Side-chain replacements in a minibinder against a Novosphingobium plasmid stabilization protein

The starting design is an 88-residue minibinder that lies against a plasmid stabilization protein from Novosphingobium, meeting it with a helix, an acidic loop and a strand. Every structure and every verdict on binding described here is computed rather than measured.

Target sequence: MTFRIERADAARDDLLQIWETIAVEDEATADRQVQRIAEAMTVLADHPRIGPSRDDLRLGLRAFLRTPYLIFYDVDDDSRVVRIVRVIDARRDLEAEFGS

Starting binder sequence: MKTLEELFNEMVEEMKGADEEEAERIANKYWDKFVKLVLEQYFDDDDDDDDDLYLYSELEPDEENGGYIYDLKLYSDDISISLTAYIR

Here is the predicted structure of the unmutated complex.
Amino acid sequence: MTFRIERADAARDDLLQIWETIAVEDEATADRQVQRIAEAMTVLADHPRIGPSRDDLRLGLRAFLRTPYLIFYDVDDDSRVVRIVRVIDARRDLEAEFGS
Amino acid sequence: MKTLEELFNEMVEEMKGADEEEAERIANKYWDKFVKLVLEQYFDDDDDDDDDLYLYSELEPDEENGGYIYDLKLYSDDISISLTAYIR
């Protein structure tokens, strides 16, 4: 059973910021990296629970790592939608990003 | 320098005898540690190689035998490390 992938506004903003940071040095590399992150998200269409629960950060939140980014998402079983919530460089302080 | 398997075995020892809430807390604590380890030992920020390196984990009840099953997978086209523990 395949889930639909959606992106929250914050995740879209995260991807733009990732693109802008890399594009300072090389726009082609920035395009490629953002595309590969987007491709990593597609695994969730068939495997929405491949990453661990992160209820400790926010109820319903899940994450998995595609280096160096953590992809945070939630799953709506009723609508069969996976919503990408945030895309965060795992080397950053996650407490600051989620307020814990 | 600790290896991924050594860190995994530390988690397994800590989880022994844990109830569901404690097992989830331990799993989340060690997920953060696994992420750091992978970024330090398996990821090269200077590498032009676009190899996608993924880390997955799952903790689930072992309905047949009691306790928990924990799976950790580090995966790319070149790497496939899969660690599984049955925790009582």

The binder's first strand runs alongside a target strand, with binder L53 and L55 making backbone hydrogen bonds to target T67 and L65. From the binder's second helix, W31, V35 and V38 gather around target L65, while L39 and the loop residue F43 cover target T67 and P68. Salt bridges join binder D32 to target R54, D45 to R91, and D52 to R36 and R66. Each trial modifies the running best, initially this design, and is judged against it.

1. S57E replaces a serine in the binder's first strand that only grazes target I50, G51 and P52. In short, binding is predicted to worsen. E57 gains a backbone hydrogen bond to target I50 and rests against P52, but binder W31 loses contact with target R54, and binder Y56 with target F64. A long, charged side chain may fit poorly beside this loop and disturb neighbouring packing. The serine stays.

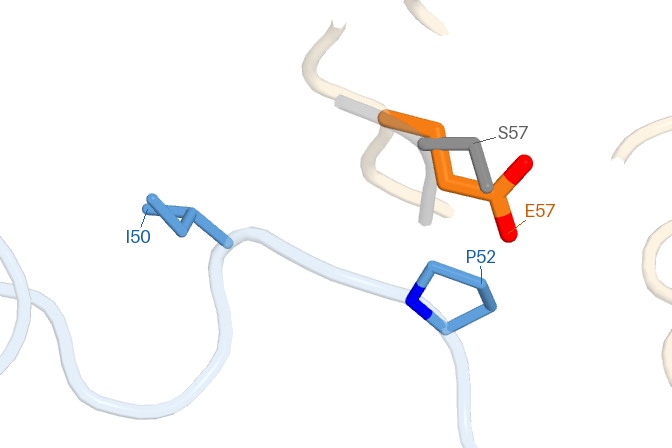
S57E beside target I50 and P52, with the old side chain in gray, the new one in orange and target residues in blue. Throughout, dashed lines are the polar contacts of just the one model drawn; some don't hold up in repeat predictions, and the text doesn't count them.

2. D50E lengthens an acidic residue in the binder's loop that hydrogen-bonds to target Q33 and, through its backbone, to R36. Set against the running best, the variant is predicted to bind about equally well. E50 keeps the backbone bond and loses the one to Q33, which therefore seems to contribute little. The replacement is not kept.

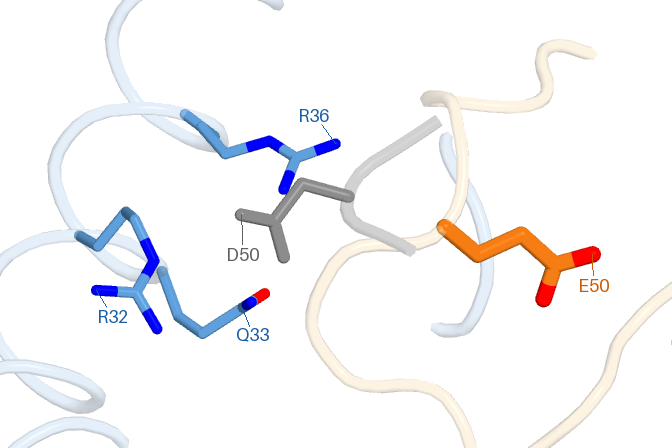
D50E with target R32, Q33 and R36.

3. N28S shortens a residue in the binder's second helix that touches and hydrogen-bonds to target D56. The modelled interaction is essentially unaffected. S28 bonds to the backbone of target S53 instead, and binder D50 gains a salt bridge to target R36. One set of polar contacts appears to substitute for another, and N28 is retained.

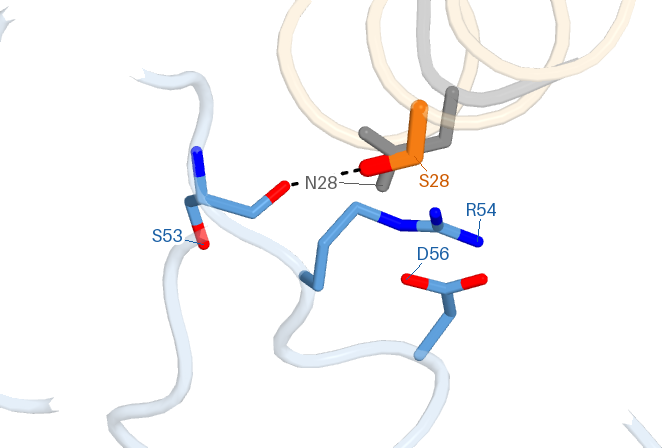
N28S with target S53, R54 and D56.

4. F43G removes the binder ring lying on target T67 and P68, while S57A trims the serine at the edge of target I50, G51 and P52. The pair likely leaves binding unchanged. G43 has no lasting contact, whereas A57 makes a backbone hydrogen bond to target I50 and touches P52. A loss may offset a gain, or both changes may matter little. Neither is carried forward.

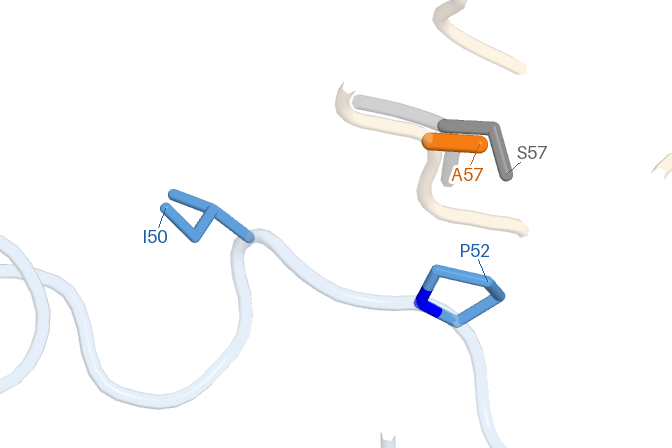
S57A with target I50 and P52.

5. Y54L replaces a binder strand tyrosine lying against target A40, F64 and R66, and S57G removes the side chain that skims target I50, G51 and P52. This variant is predicted to be a stronger binder than the running best. L54 touches only R66, G57 forms a backbone hydrogen bond to I50, and binder W31 loses contact with target L65. Smaller side chains may let the strand settle more comfortably, though neither replacement can be credited alone. The new bond is not a sufficient explanation, since E57 and A57 also make it. This variant becomes the running best.

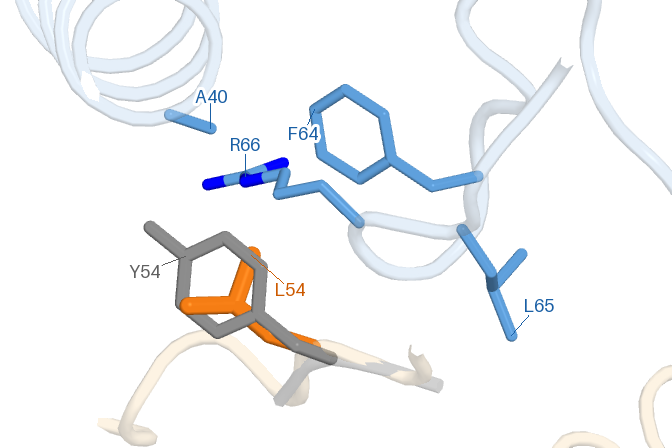
Y54L with target A40, F64, L65 and R66.

6. L55I substitutes an isomer for the binder leucine that both pairs with the backbone of target L65 and nestles against it. The predicted interaction suffers greatly. I55 keeps both contacts, but binder V38 parts from target L65 and binder Y56 from target F64. Binder D52 also approaches the like-charged target E39, while binder N28 gains a bond to the backbone of target S53. Isoleucine branches closer to the backbone than leucine, which plausibly upsets a closely fitted hydrophobic cluster. L55 stays.

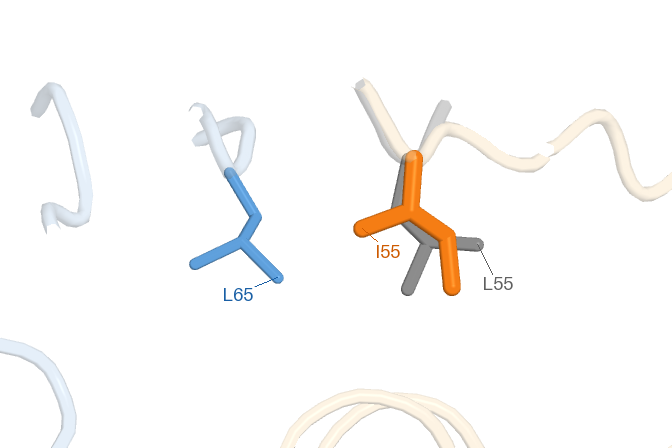
L55I with target L65.

7. L53R introduces a positive charge at a binder loop residue that touches target T67 and holds it through backbone hydrogen bonds. The likely result is no change in binding. R53 preserves all these contacts, and binder D48 now touches target T29. This position seems to work mainly through its backbone, which either residue can supply. The leucine is kept.

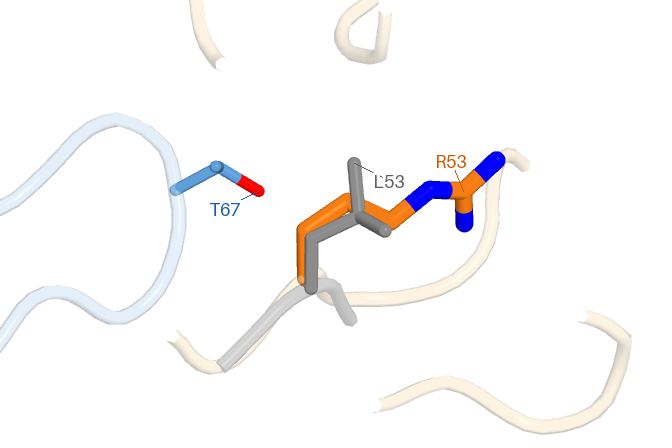
L53R with target T67.

8. W31F shrinks the aromatic residue with which the binder's helix covers target P52, R54 and F64. Compared with the running best, the variant is modelled as a weaker binder. F31 still reaches P52 and F64 but not R54, and binder N28 picks up a bond to the backbone of target S53. Tryptophan's broader ring system probably spans this patch better, and it is retained.

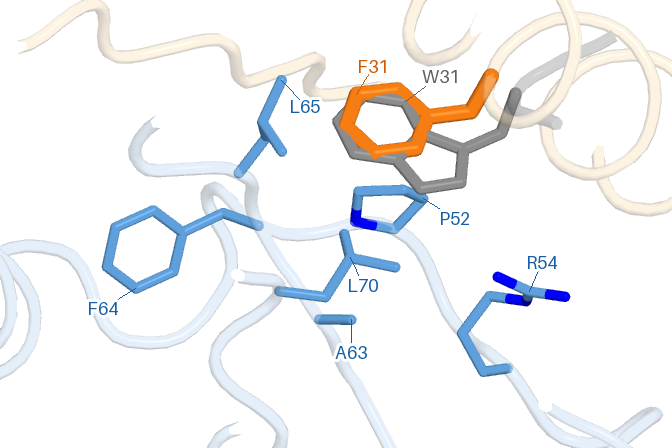
W31F with target P52, R54, A63, F64, L65 and L70.

9. N28H places a ring where the binder's asparagine touches and hydrogen-bonds to target D56. The computed interaction suffers. H28 gives up D56 for a bond to the backbone of target S53. Serine makes the same exchange without penalty, so the bulk of histidine is a more plausible cause than the lost bond. The replacement is discarded.

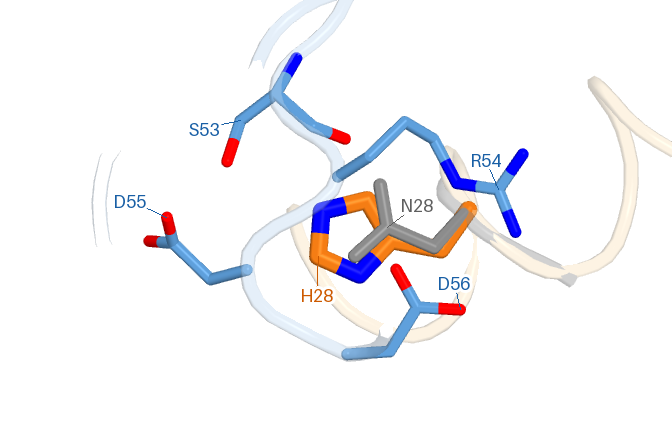
N28H with target S53, R54, D55 and D56.

10. V35H replaces a binder helix valine resting on target L65, and Y56T replaces a strand tyrosine resting on target I50 and F64. Together they likely worsen binding. H35 touches target L65 and L70, T56 keeps only I50, and binder L54 gains contact with F64. A polar ring among leucines could be costly, as could the loss of aromatic packing, but this trial cannot separate the two. Neither is kept.

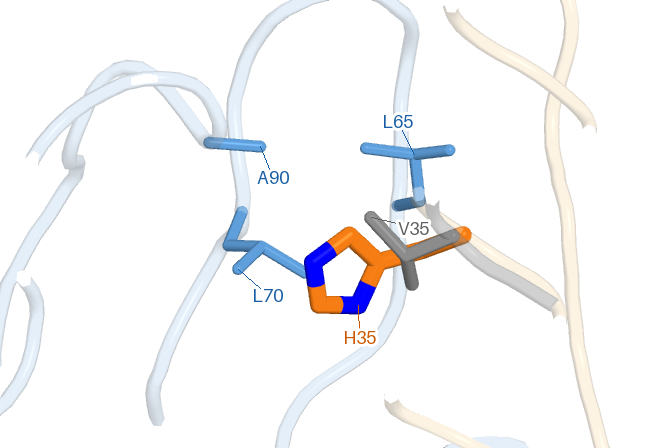
V35H with target L65, L70 and A90.

11. L54Y restores tyrosine where the binder's leucine touches target R66, and G57N adds a side chain to the glycine that bonds to the backbone of target I50. The variant is predicted to bind far more weakly than the running best. Y54 regains target A40 and F64, N57 keeps the backbone bond and touches P52, and binder W31 returns to target L65. Binder Y56, however, loses F64, as it does with E57. Crowding along the strand may be responsible, and since this sequence differs from the start only at position 57, asparagine there is a reasonable suspect. L54 and G57 remain.

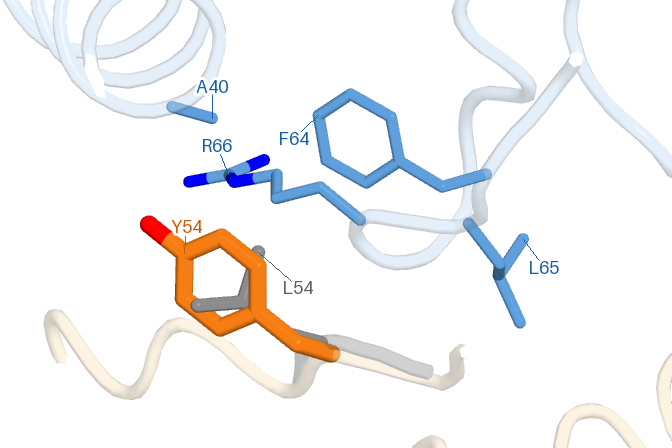
L54Y with target A40, F64, L65 and R66.

12. Y56F removes the hydroxyl from the binder ring that lies on target I50 and F64. The interaction is predicted to benefit. F56 keeps both partners and also reaches target V43. All three are nonpolar, so the patch probably prefers a ring with no polar group to bury. This variant becomes the running best.

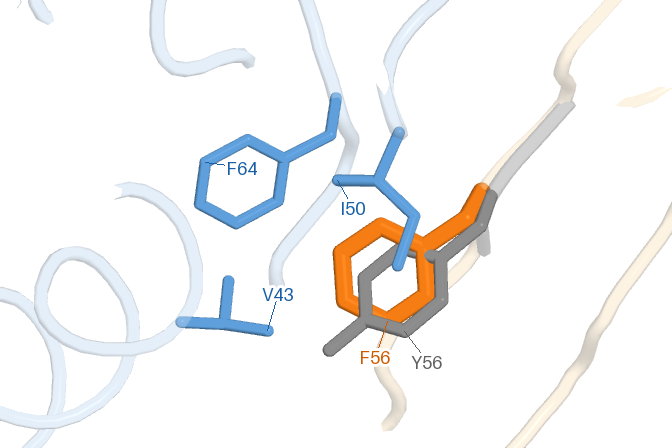
Y56F with target V43, I50 and F64.

13. N28P puts proline in the binder's second helix, where the asparagine now touches target D56 without a hydrogen bond. In brief, no change in binding is expected. P28 keeps that contact, while binder E24 loses both a hydrogen bond to target S53 and an unfavorable proximity to target D55. These effects may cancel, and a compact residue again seems acceptable here. N28 stays.

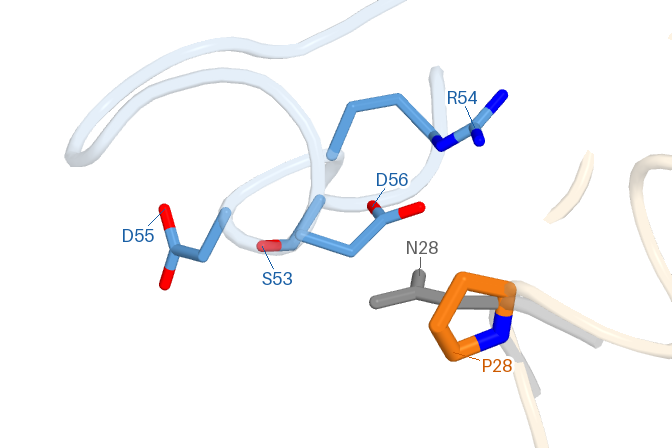
N28P with target S53, R54, D55 and D56.

14. Y68F removes a hydroxyl in the binder's second strand, at a residue with no persistent target contact. The variant is computed to be about equivalent to the running best. F68 also stays clear of the target, so the change presumably has little bearing on the interface. It is not carried forward.

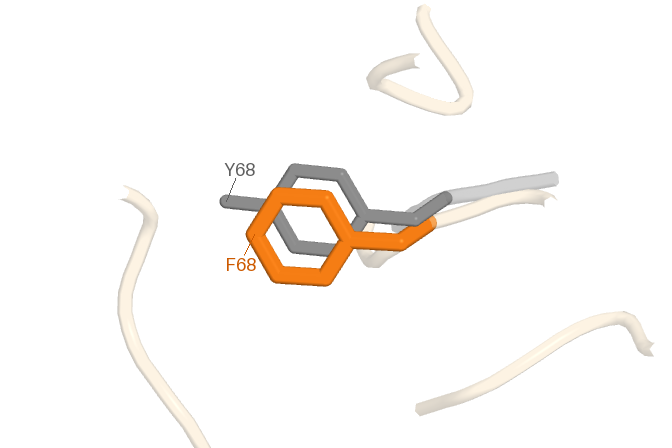
Y68F, with no target residue near enough to be drawn.

15. M15I alters a residue in the binder's first helix that makes no regular target contact, and N28P again replaces the asparagine touching target D56. The predicted interaction is largely unaffected. I15 remains off the interface, and P28 and binder E24 behave as in trial 13. Binder G57 also loses its backbone bond to target I50, suggesting that this bond is dispensable. Neither replacement is kept.

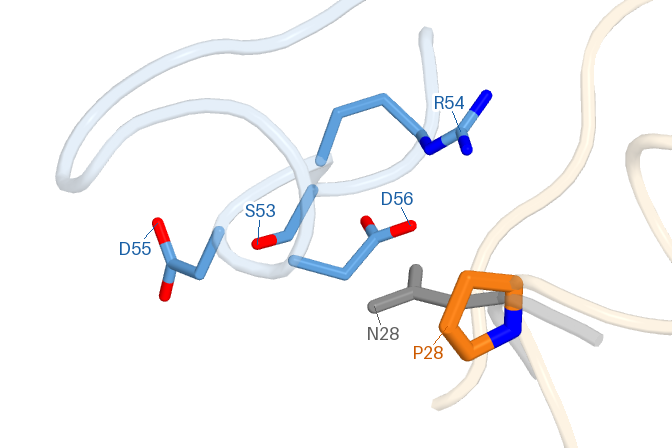
N28P with target S53, R54, D55 and D56.

16. D50E is tried on the current running best, where the binder's aspartate only brushes target R36. Binding likely stays the same. E50 makes only glancing contact with target Q33 and R36, consistent with a peripheral position that accepts either acid. D50 remains.

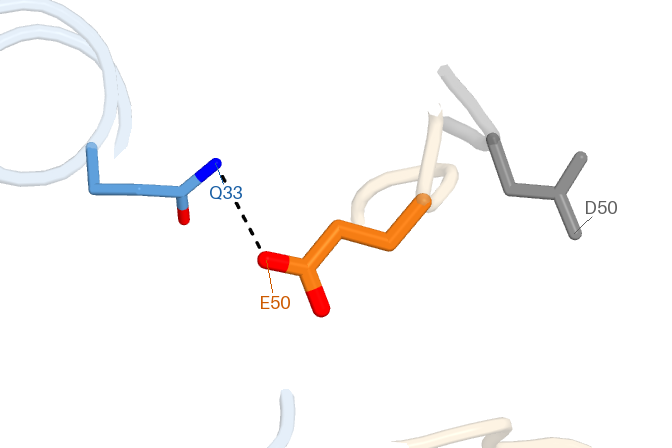
D50E with target Q33.

The best design overall is the one from trial 12, which carries Y54L, Y56F and S57G. It is predicted to bind far better than the starting design, and its interface is modelled with confidence.

Final binder sequence: MKTLEELFNEMVEEMKGADEEEAERIANKYWDKFVKLVLEQYFDDDDDDDDDLLLFGELEPDEENGGYIYDLKLYSDDISISLTAYIR

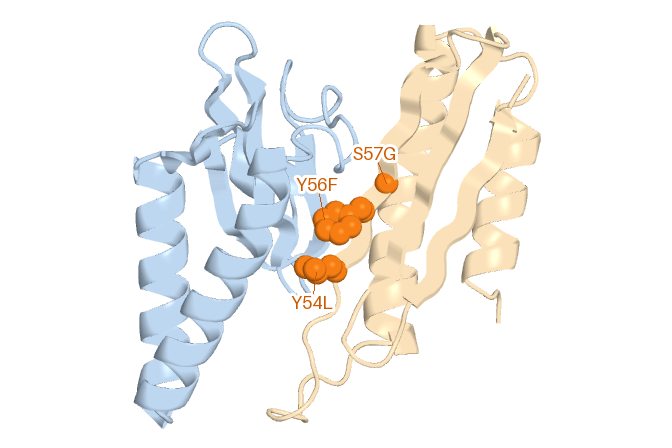
The final complex, with the target in pale blue, the binder in pale orange and side chains that differ from the start as orange spheres.

For this target, the predictions favor a binder strand that pairs with the backbone at target L65 and T67, supported by closely fitted hydrophobic side chains. On the binder, that means leucine at 55 against target L65, phenylalanine at 56 against target V43, I50 and F64, and tryptophan at 31 across target P52, R54 and F64. Leucine at 54 and glycine at 57 are favored as a pair. The nonpolar V35, V38 and L39 and the salt bridges from D32, D45 and D52 persist in the final binder, although none is tested alone. Binder positions 50 and 53 tolerate the replacements tried, and 28 accepts asparagine, serine or proline.

The predictions disfavor isoleucine at binder position 55, a smaller ring at 31, histidine at 28, the combination of H35 and T56, and probably larger polar side chains at 57. Every variant in which binder residue 56 loses contact with target F64 is predicted to bind worse, so preserving that packing appears more useful than adding hydrogen bonds at the periphery.